The target was TsaB, the tRNA (adenosine(37)-N6)-threonylcarbamoyltransferase complex dimerization subunit type 1.

Target sequence: MSILAIDTVGIGSSIAIVDYDGNCFVERNSASNSHAESFFKTLNTLFNKYNYNYDKIDHLAVVVGPGSFTGIRVGISAAQGINLATNKPLYGVSALEVQAYAISLLCANSKKNIRAIIKNAQGFYTQLFDFNLLPLSGPTAACDPGHATSSTHMDCNLNASHAGLLVHYRLKNKQKLNEVEALYLNEPQYMKLL

Starting nanobody, numbered sequentially along the chain: QVQLQESGGGLVQPGGSLRLSCAASGSTSGIGSMGWYRQVPGKERELVATIDILGEGLFADSARGRFTISRGNAKNTVYLQMNNLKPEDTAVYYCWSTGRYDPGSDTWGQGTQVTVSS

Predicted structure:
């Protein structure tokens, strides 16, 4: 099962393919302000570089937020258009659960909870997960990232491959996969720290 | 199923450098991330640096800027280059790996002593 993953909500959006064996092929867009115009250029580059096409893709994954309003819309709209054109199943993942999963892959299991923290212009998006990646809280916007000695957070660079790997993991372990629903969080009041 | 073997530890003067190596053997096709933890007696093991299958690294604040991490071509070997070593870097350094898709499937080496002493 191969997965085409789309992440346009982070800085310098990316597209990735995760193959059956878990090999990742990533194409990053430049940190430009033109996410919508460059998405299909980035996708064509990825397909040409690694000799892929939609027939070789079994599933679609898209990061639904939290993130910029424009970034969320570009990614979800592109993914839904591909879903309609190809009939490939489409799943949504939040940037916060993708980060918690990436931390779990990059850190030894301490039995501690995992706190996902994503900086935004006015503060932070955050969510708490247990060591099995089950959410212990809903996603929230906050002025304080909420670090605690009883939970783990590590800054890690995310790209679309982490979203693809999370979906791949859930498919292999027969775990629940979410439908696409945009995750817009209310920003905290204007924060002097950001 | 996976066995990790460290090498490269030893005694070094402050400001010196060491390069740690870790080689994986056994059922290596499922290895995901690899890296290094360290432990001072009486304290918990702490992350030093890890690296995923894409070559993206994660560093503790104490290591950032002084240490670099890399993987060998076959992705079954991980290296930690430690520069500008300080006495507080004295610890047992453990190689760590996890399954490519299995968070929490930790494997640990037996550890190698690094001593930074004037």
């Amino acid at each position: 099962m191969s997965i085409l993953a789309i992440d346009t909500v982070g800085i310098g959006s990316s597209i990735a393919i995760v193959d059956y064996d878990g090999n990742c092929f990533v194409e990053r867009n430049s940190a430009s302000n033109s996410h919508a115009e460059s998405f299909f250029k980035t996708l064509n580059t990825l397909f040409n570089k690694y000799n892929y096409n939609y027939d070789k893709i079994d599933h679609l994954a898209v990061v639904v937020g939290p993130g910029s309003f424009t970034g969320i819309r570009v990614g979800i709209s592109a993914a839904q258009g591909i879903n309609l054109a190809t009939n490939k199943p489409l799943y949504g993942v939040s940037a916060l659960e993708v980060q918690a999963y990436a931390i779990s892959l990059l850190c030894a299991n301490s039995k501690k909870n995992i706190r996902a923290i994503i900086k935004n212009a006015q503060g932070f998006y955050t969510q708490l997960f247990d060591f099995n990646l089950l959410p212990l809280s809903g996603p929230t916007a906050a002025c304080d990232p909420g670090h605690a000695t009883s939970s783990t957070h590590m800054d890690c660079n995310l790209n679309a491959s982490h979203a693809g790997l999370l979906v791949h993991y859930r498919l292999k372990n027969k775990q629940k996969l979410n439908e696409v629903e945009a995750l817009y969080l209310n920003e905290p009041q204007y924060m002097k720290l950001l | 199923q996976v066995q990790l073997q460290e090498s490269g530890g030893g005694l070094v003067q402050p400001g010196g450098s060491l390069r740690l190596s870790c080689a994986a053997s056994g059922s290596t096709s499922g290895i995901g991330s690899m890296g290094w933890y360290r432990q001072v007696p009486g304290k918990e093991r702490e992350l030093v640096a890890t690296i995923d299958i894409l070559g993206e690294g994660l560093f503790a604040d104490s290591a950032r800027g002084r240490f670099t991490i890399s993987r060998g071509n076959a992705k079954n070997t991980v290296y930690l280059q430690m520069n500008n070593l300080k006495p507080e870097d004295t610890a047992v350094y453990y190689c760590w790996s996890t399954g490519r898709y299995d968070p929490g499937s930790d494997t640990w080496g037996q550890g190698t002593q690094v001593t930074v002493s004037s």

All structures and effects on binding described here were computed, and none was tested experimentally.

The first variant, L58→N + Y101→D, was predicted to destabilize the complex severely. In the starting nanobody, L58 of CDR2 lay against the target's M154 and C156, while Y101 of CDR3 touched G22 and H168 and hydrogen-bonded to the G22 backbone. The variant could not be placed reliably. Exchanging bulky side chains for small polar ones may have cost packing at either site.

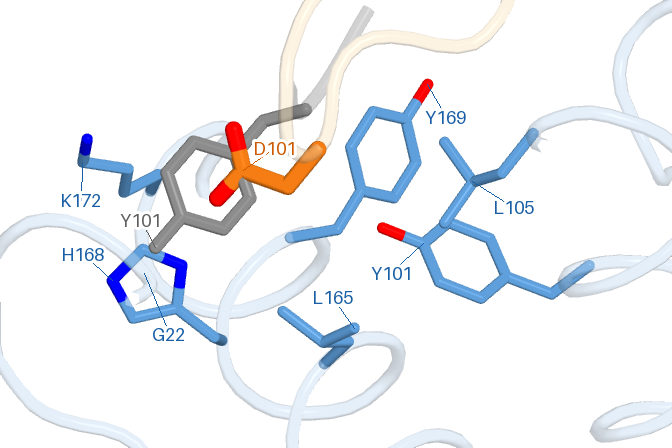
Binder Y101→D near target G22, H168 and K172, with the old side chain gray, the new one orange and target residues blue. Only one of the repeated predictions is pictured each time, with dashes for its possible hydrogen bonds; only those that persist from model to model count as bonds in the text.

With R100→V + D102→W, both in CDR3, the modelled interface improved. R100 had hydrogen-bonded to the backbone of target D21. Valine instead packed against L165 and made a backbone hydrogen bond with the target's own Y101. D102 had lacked a steady partner, and tryptophan only grazed Y169 and N173. Meanwhile, S29 and G30 in CDR1 gained hydrogen bonds to D21. A compact nonpolar residue plausibly suited L165, though the substitutions could not be credited separately. Both were kept.

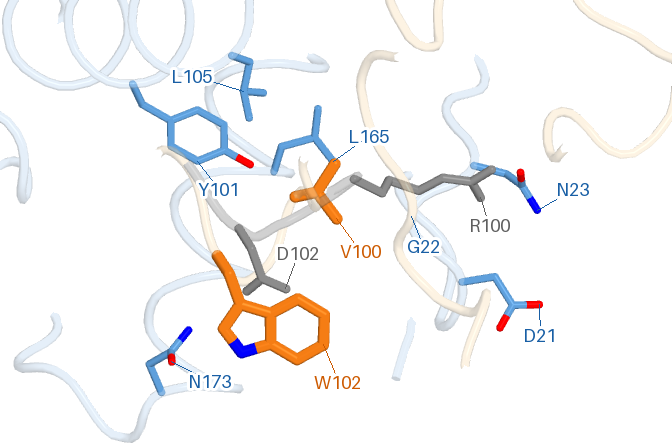
Binder R100→V + D102→W with target D21, Y101, L165 and N173.

The interface deteriorated sharply in the model of S29→D + V100→D, which yielded no trustworthy binding arrangement. Binder S29 had hydrogen-bonded to target D21, and V100 had rested on L165. Aspartates would put one negative charge beside another and bury a second against leucine, and either could have been costly.

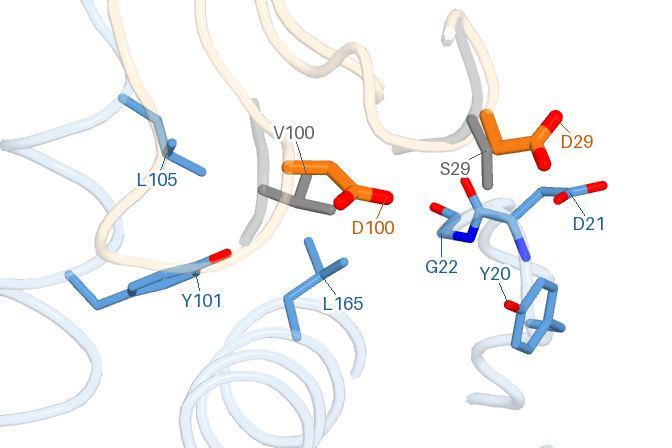
Binder S29→D + V100→D laid onto the earlier design's pose, near target D21 and L165.

Y101→F + D106→E, in CDR3, was also predicted to be strongly destabilizing. Phenylalanine preserved the tyrosine's packing on target H168 and K172 and added contact with D21 and G22, but lost a hydrogen bond to the Y20 backbone. Glutamate, like aspartate, touched A108 and bonded to the N109 backbone, although the binder's nearby G104 lost its bond to N109. These modest differences did not readily explain so large an effect.

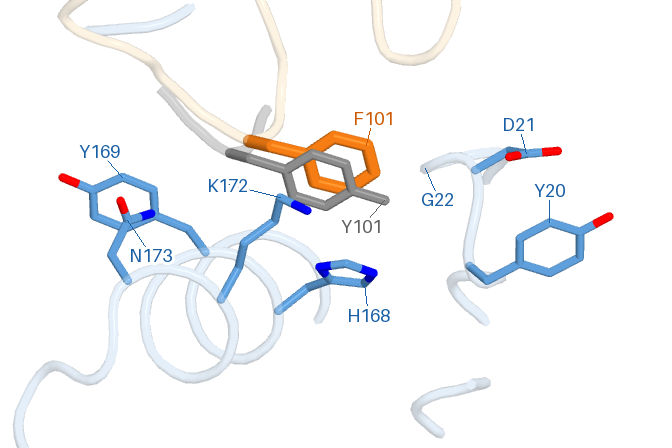
Binder Y101→F among target Y20, G22, H168 and K172.

Y101→W + D106→E likewise brought a steep deterioration of the modelled interface, this time with no dependable pose. Tryptophan may have been too bulky for the binder tyrosine's place beside target Y20, H168 and K172. However, this variant shared D106→E with the previous one, so a longer side chain beside target A108 and N109 was another suspect.

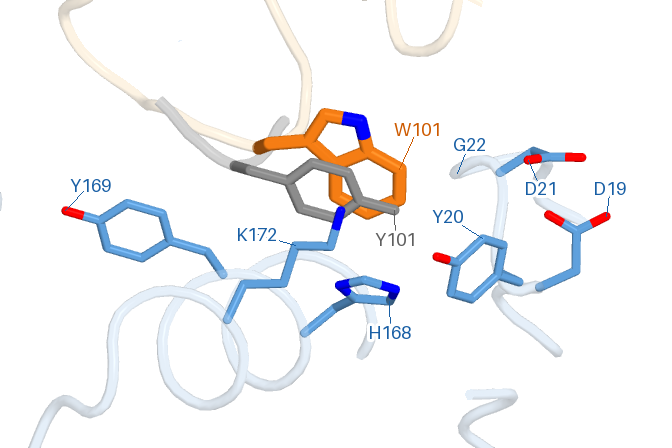
Binder Y101→W beside target Y20, H168 and K172.

On its own, P103→D was predicted to destabilize the complex greatly. This CDR3 proline had nestled against the target's Y101 and Y169, and without it the nanobody found no convincing position. Proline offers a nonpolar ring to aromatic neighbours and restrains its loop. Aspartate presumably gave up both advantages while bringing charge to that surface.

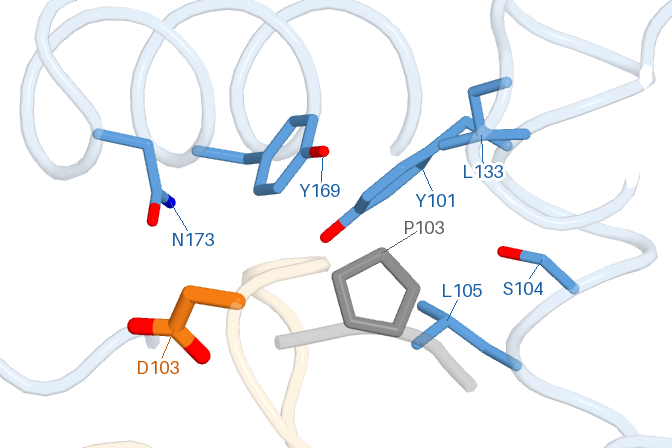
Binder P103→D laid onto the earlier design's pose, near target Y101 and Y169.

The modelled interface deteriorated markedly with S29→N in CDR1. Serine had hydrogen-bonded to target D21, whereas asparagine held no steady contact, and the backbone bond between binder G30 and D21 disappeared too. New packing elsewhere on target L106 and M154 did not compensate. The longer side chain apparently could not reproduce serine's close approach.

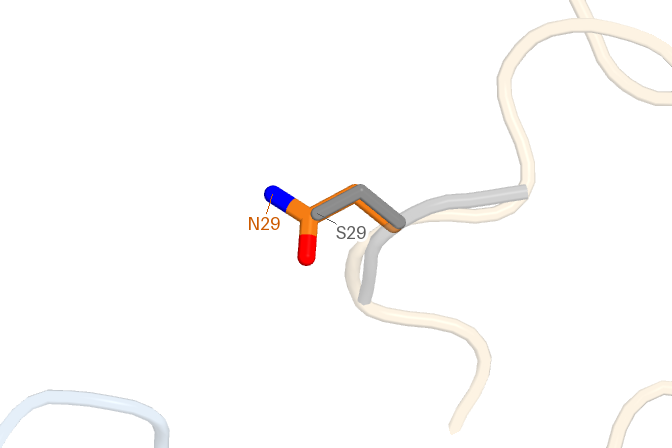
Binder S29→N, with the old binder laid onto the new pose and no target residue close enough to be drawn.

T98→N, in CDR3, was predicted to stabilize the complex. Threonine had simply leaned on target L105. Asparagine retained that contact and added a hydrogen bond to the L105 backbone. Near the end of a helix, where L105 sits, backbone carbonyls often lack partners, and the amide probably supplied one. N98 joined V100 and W102 in the best design so far.

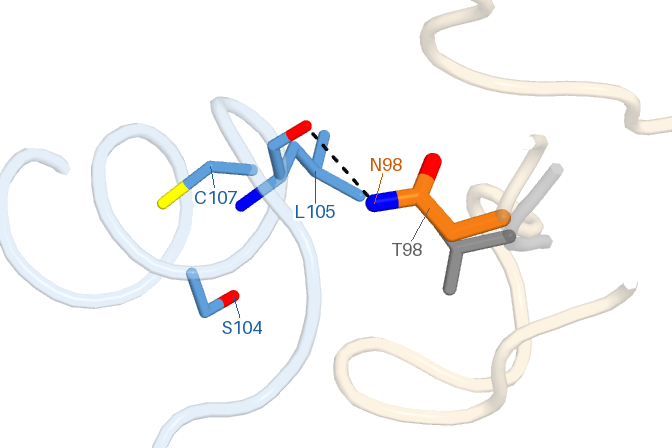
Binder T98→N beside target S104, L105 and C107.

With S33→A in CDR1, the modelled interface deteriorated. Serine had hydrogen-bonded to the backbone of target L105, while alanine could only pack against L106. Binder N98 gained a bond to the target's S104 backbone, but G30 lost its bond to D21 and L54 left H162. Removing the hydroxyl seemed costly in this setting.

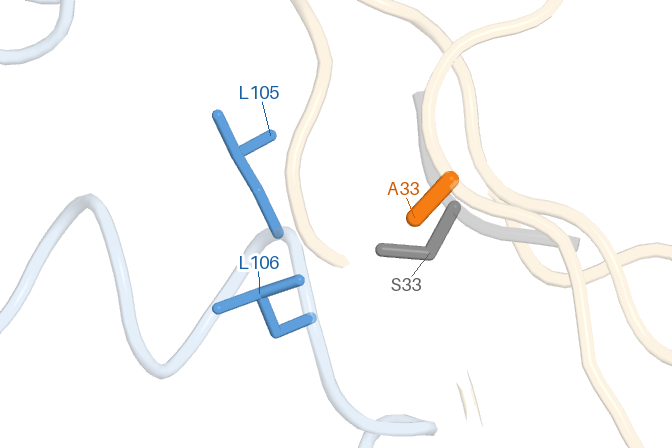
Binder S33→A next to target L105 and L106.

The pair S33→A + L54→A was predicted to stabilize the complex. A33 again gave up serine's hydrogen bond, but now packed on target L105. In CDR2, L54 had touched H162, whereas the smaller alanine lay against C24. Binder D52 gained packing on L105 and L106, and T50 on L106, although the G30 bond to D21 was lost. Since S33→A alone had been unfavorable, trimming L54 evidently made the difference, perhaps by letting CDR2 settle closer. Both alanines were carried forward.

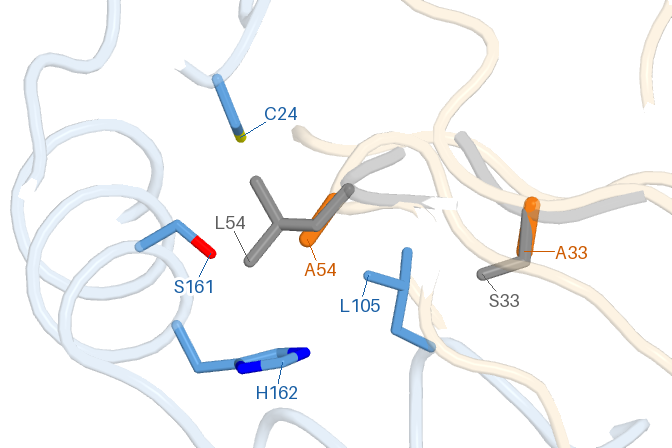
Binder S33→A + L54→A near target C24, L105 and H162, with the old binder laid onto the new pose.

A large predicted destabilization followed L58→N + G104→A, and the binding mode became uncertain. Binder L58 had packed against target L106 and M154, a nonpolar patch less suited to an amide. G104, in CDR3, had only brushed the target's S104 and N109, so its contacts offered little explanation.

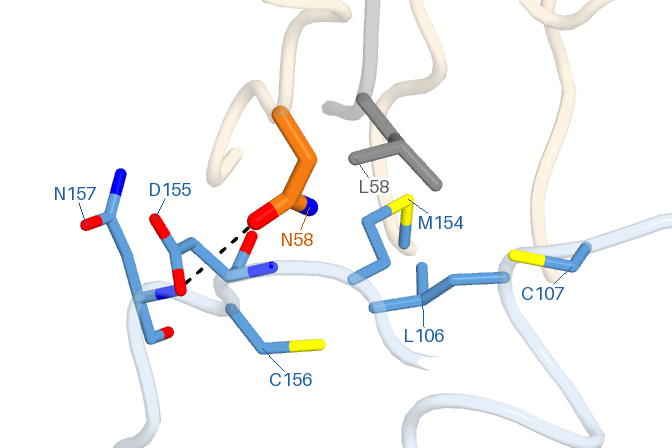
Binder L58→N near target L106, M154 and C156.

For D52→L + L58→Q, both in CDR2, the modelled interface deteriorated. Leucine maintained the aspartate's packing on target L105 and L106 but could not hydrogen-bond to H162. Glutamine left L106 and M154 and scarcely reached N157. The nanobody also shifted, pulling its I53 off G22 and L165 and its E56 off N157. Either the lost polar anchor or the lost nonpolar contact might have unseated the loop.

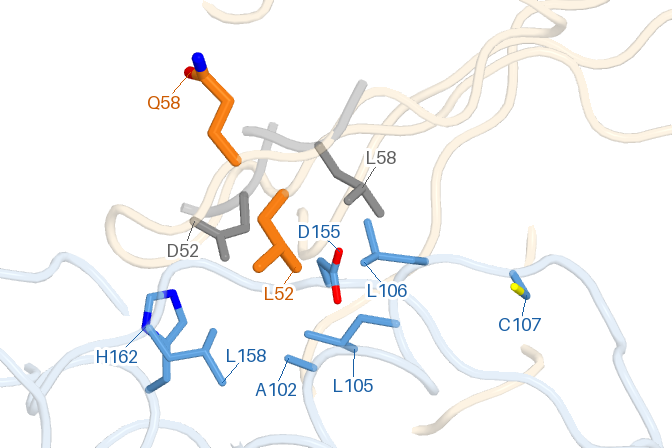
Binder D52→L + L58→Q around target L105, L106 and H162.

A33→S + N98→G was predicted to destabilize the complex. The restored serine regained its hydrogen bond to the target's L105 backbone, but glycine lost the asparagine's bonds to the S104 and L105 backbones and made no lasting contact. Binder I53 also came away from G22 and L165. Losing the amide was a likely cause, given its earlier benefit, though it was not isolated here.

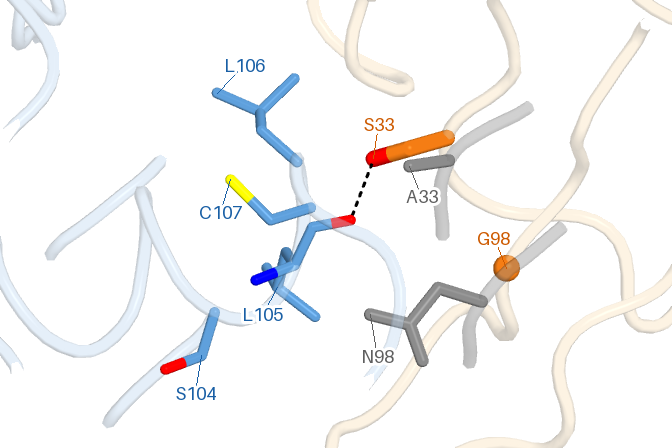
Binder A33→S + N98→G beside target S104, L105 and L106.

Y101→L + G104→D left the modelled interface about as good as before, and was not adopted. Leucine lost the tyrosine's hydrogen bonds to target Y20 and H168, yet still packed on H168 and K172 and kept the backbone bond to N173. Aspartate rested against N109, which glycine had hardly touched. Thus binder position 101 needed neither ring nor hydroxyl in this pairing, and position 104 could accept a side chain.

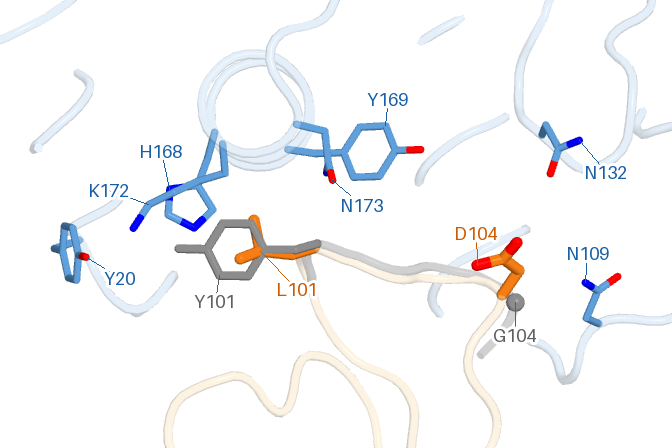
Binder Y101→L + G104→D near target Y20, N109, H168 and K172.

Predicted stability was essentially unchanged by W102→N + D106→H, so the best design so far stood. Tryptophan had only skimmed target N173, and asparagine did the same at Y169. Histidine lost the aspartate's hydrogen bond to the N109 backbone and made only glancing contact with A108. Both binder positions appeared to have some latitude, which suggested that V100 had contributed more than W102 when they arrived together.

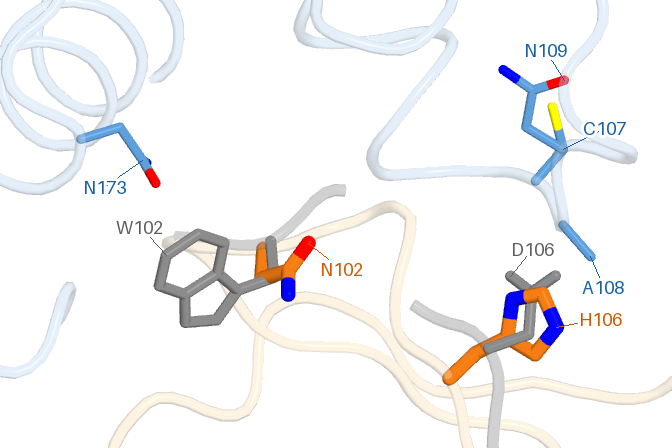
Binder W102→N + D106→H near target A108, N109 and N173.

With L58→N alone, the modelled interface deteriorated. Leucine had spanned target L106 and M154, while asparagine reached only M154. This supported a preference for nonpolar bulk here, and suggested that L58→N accounted for some of the damage in the earlier pairs containing it.

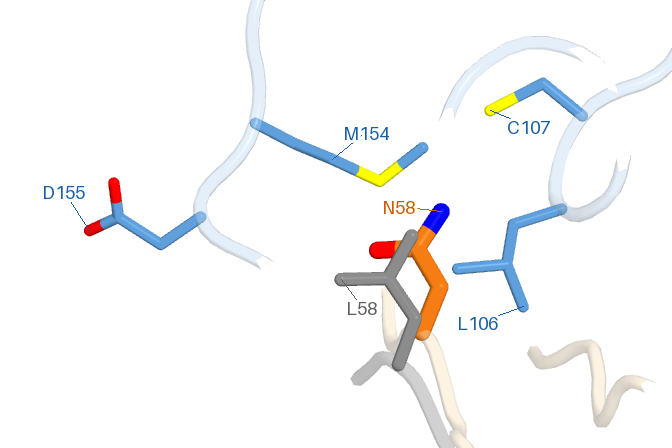
Binder L58→N beside target L106 and M154.

The best design overall carried S33→A + L54→A + T98→N + R100→V + D102→W. Its modelled interface was confidently placed and greatly improved over the start.

Final nanobody sequence: QVQLQESGGGLVQPGGSLRLSCAASGSTSGIGAMGWYRQVPGKERELVATIDIAGEGLFADSARGRFTISRGNAKNTVYLQMNNLKPEDTAVYYCWSNGVYWPGSDTWGQGTQVTVSS

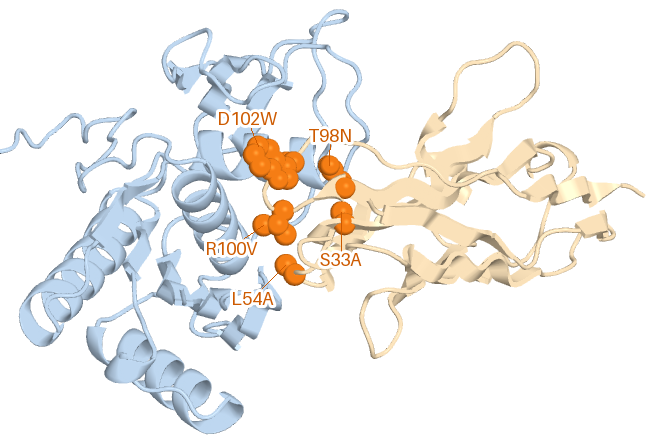
The whole final complex, with the target pale blue, the binder pale orange and side chains differing from the start as orange spheres.

Taken together, the predictions favored a binder that covered the target's S104 to N109 stretch with both packing and hydrogen bonds to its backbone. Binder N98, T50, Y37 and D106 supplied the bonds, while A33, L58, W96 and W108 supplied nonpolar contact. Single substitutions supported an amide at 98 and leucine at 58.

On the neighbouring surfaces, the models favored nonpolar binder residues: V100 and I53 against target L165, P103 against the target's Y101 and Y169, and tyrosine, or possibly leucine, at 101 against H168 and K172. In CDR2, a small residue at 54 suited target C24, with alanine at 33 favored only alongside it. Binder D52 hydrogen-bonded to H162, and E56, which was never varied, formed a salt bridge with R28.

The predictions argued against aspartate at binder position 103, a polar replacement for L58, and asparagine at 29, at least while S29 engaged target D21. With less certainty, because they came in pairs, they also disfavored aspartate at 29, 100 or 101, leucine at 52, glycine at 98 and glutamate at 106.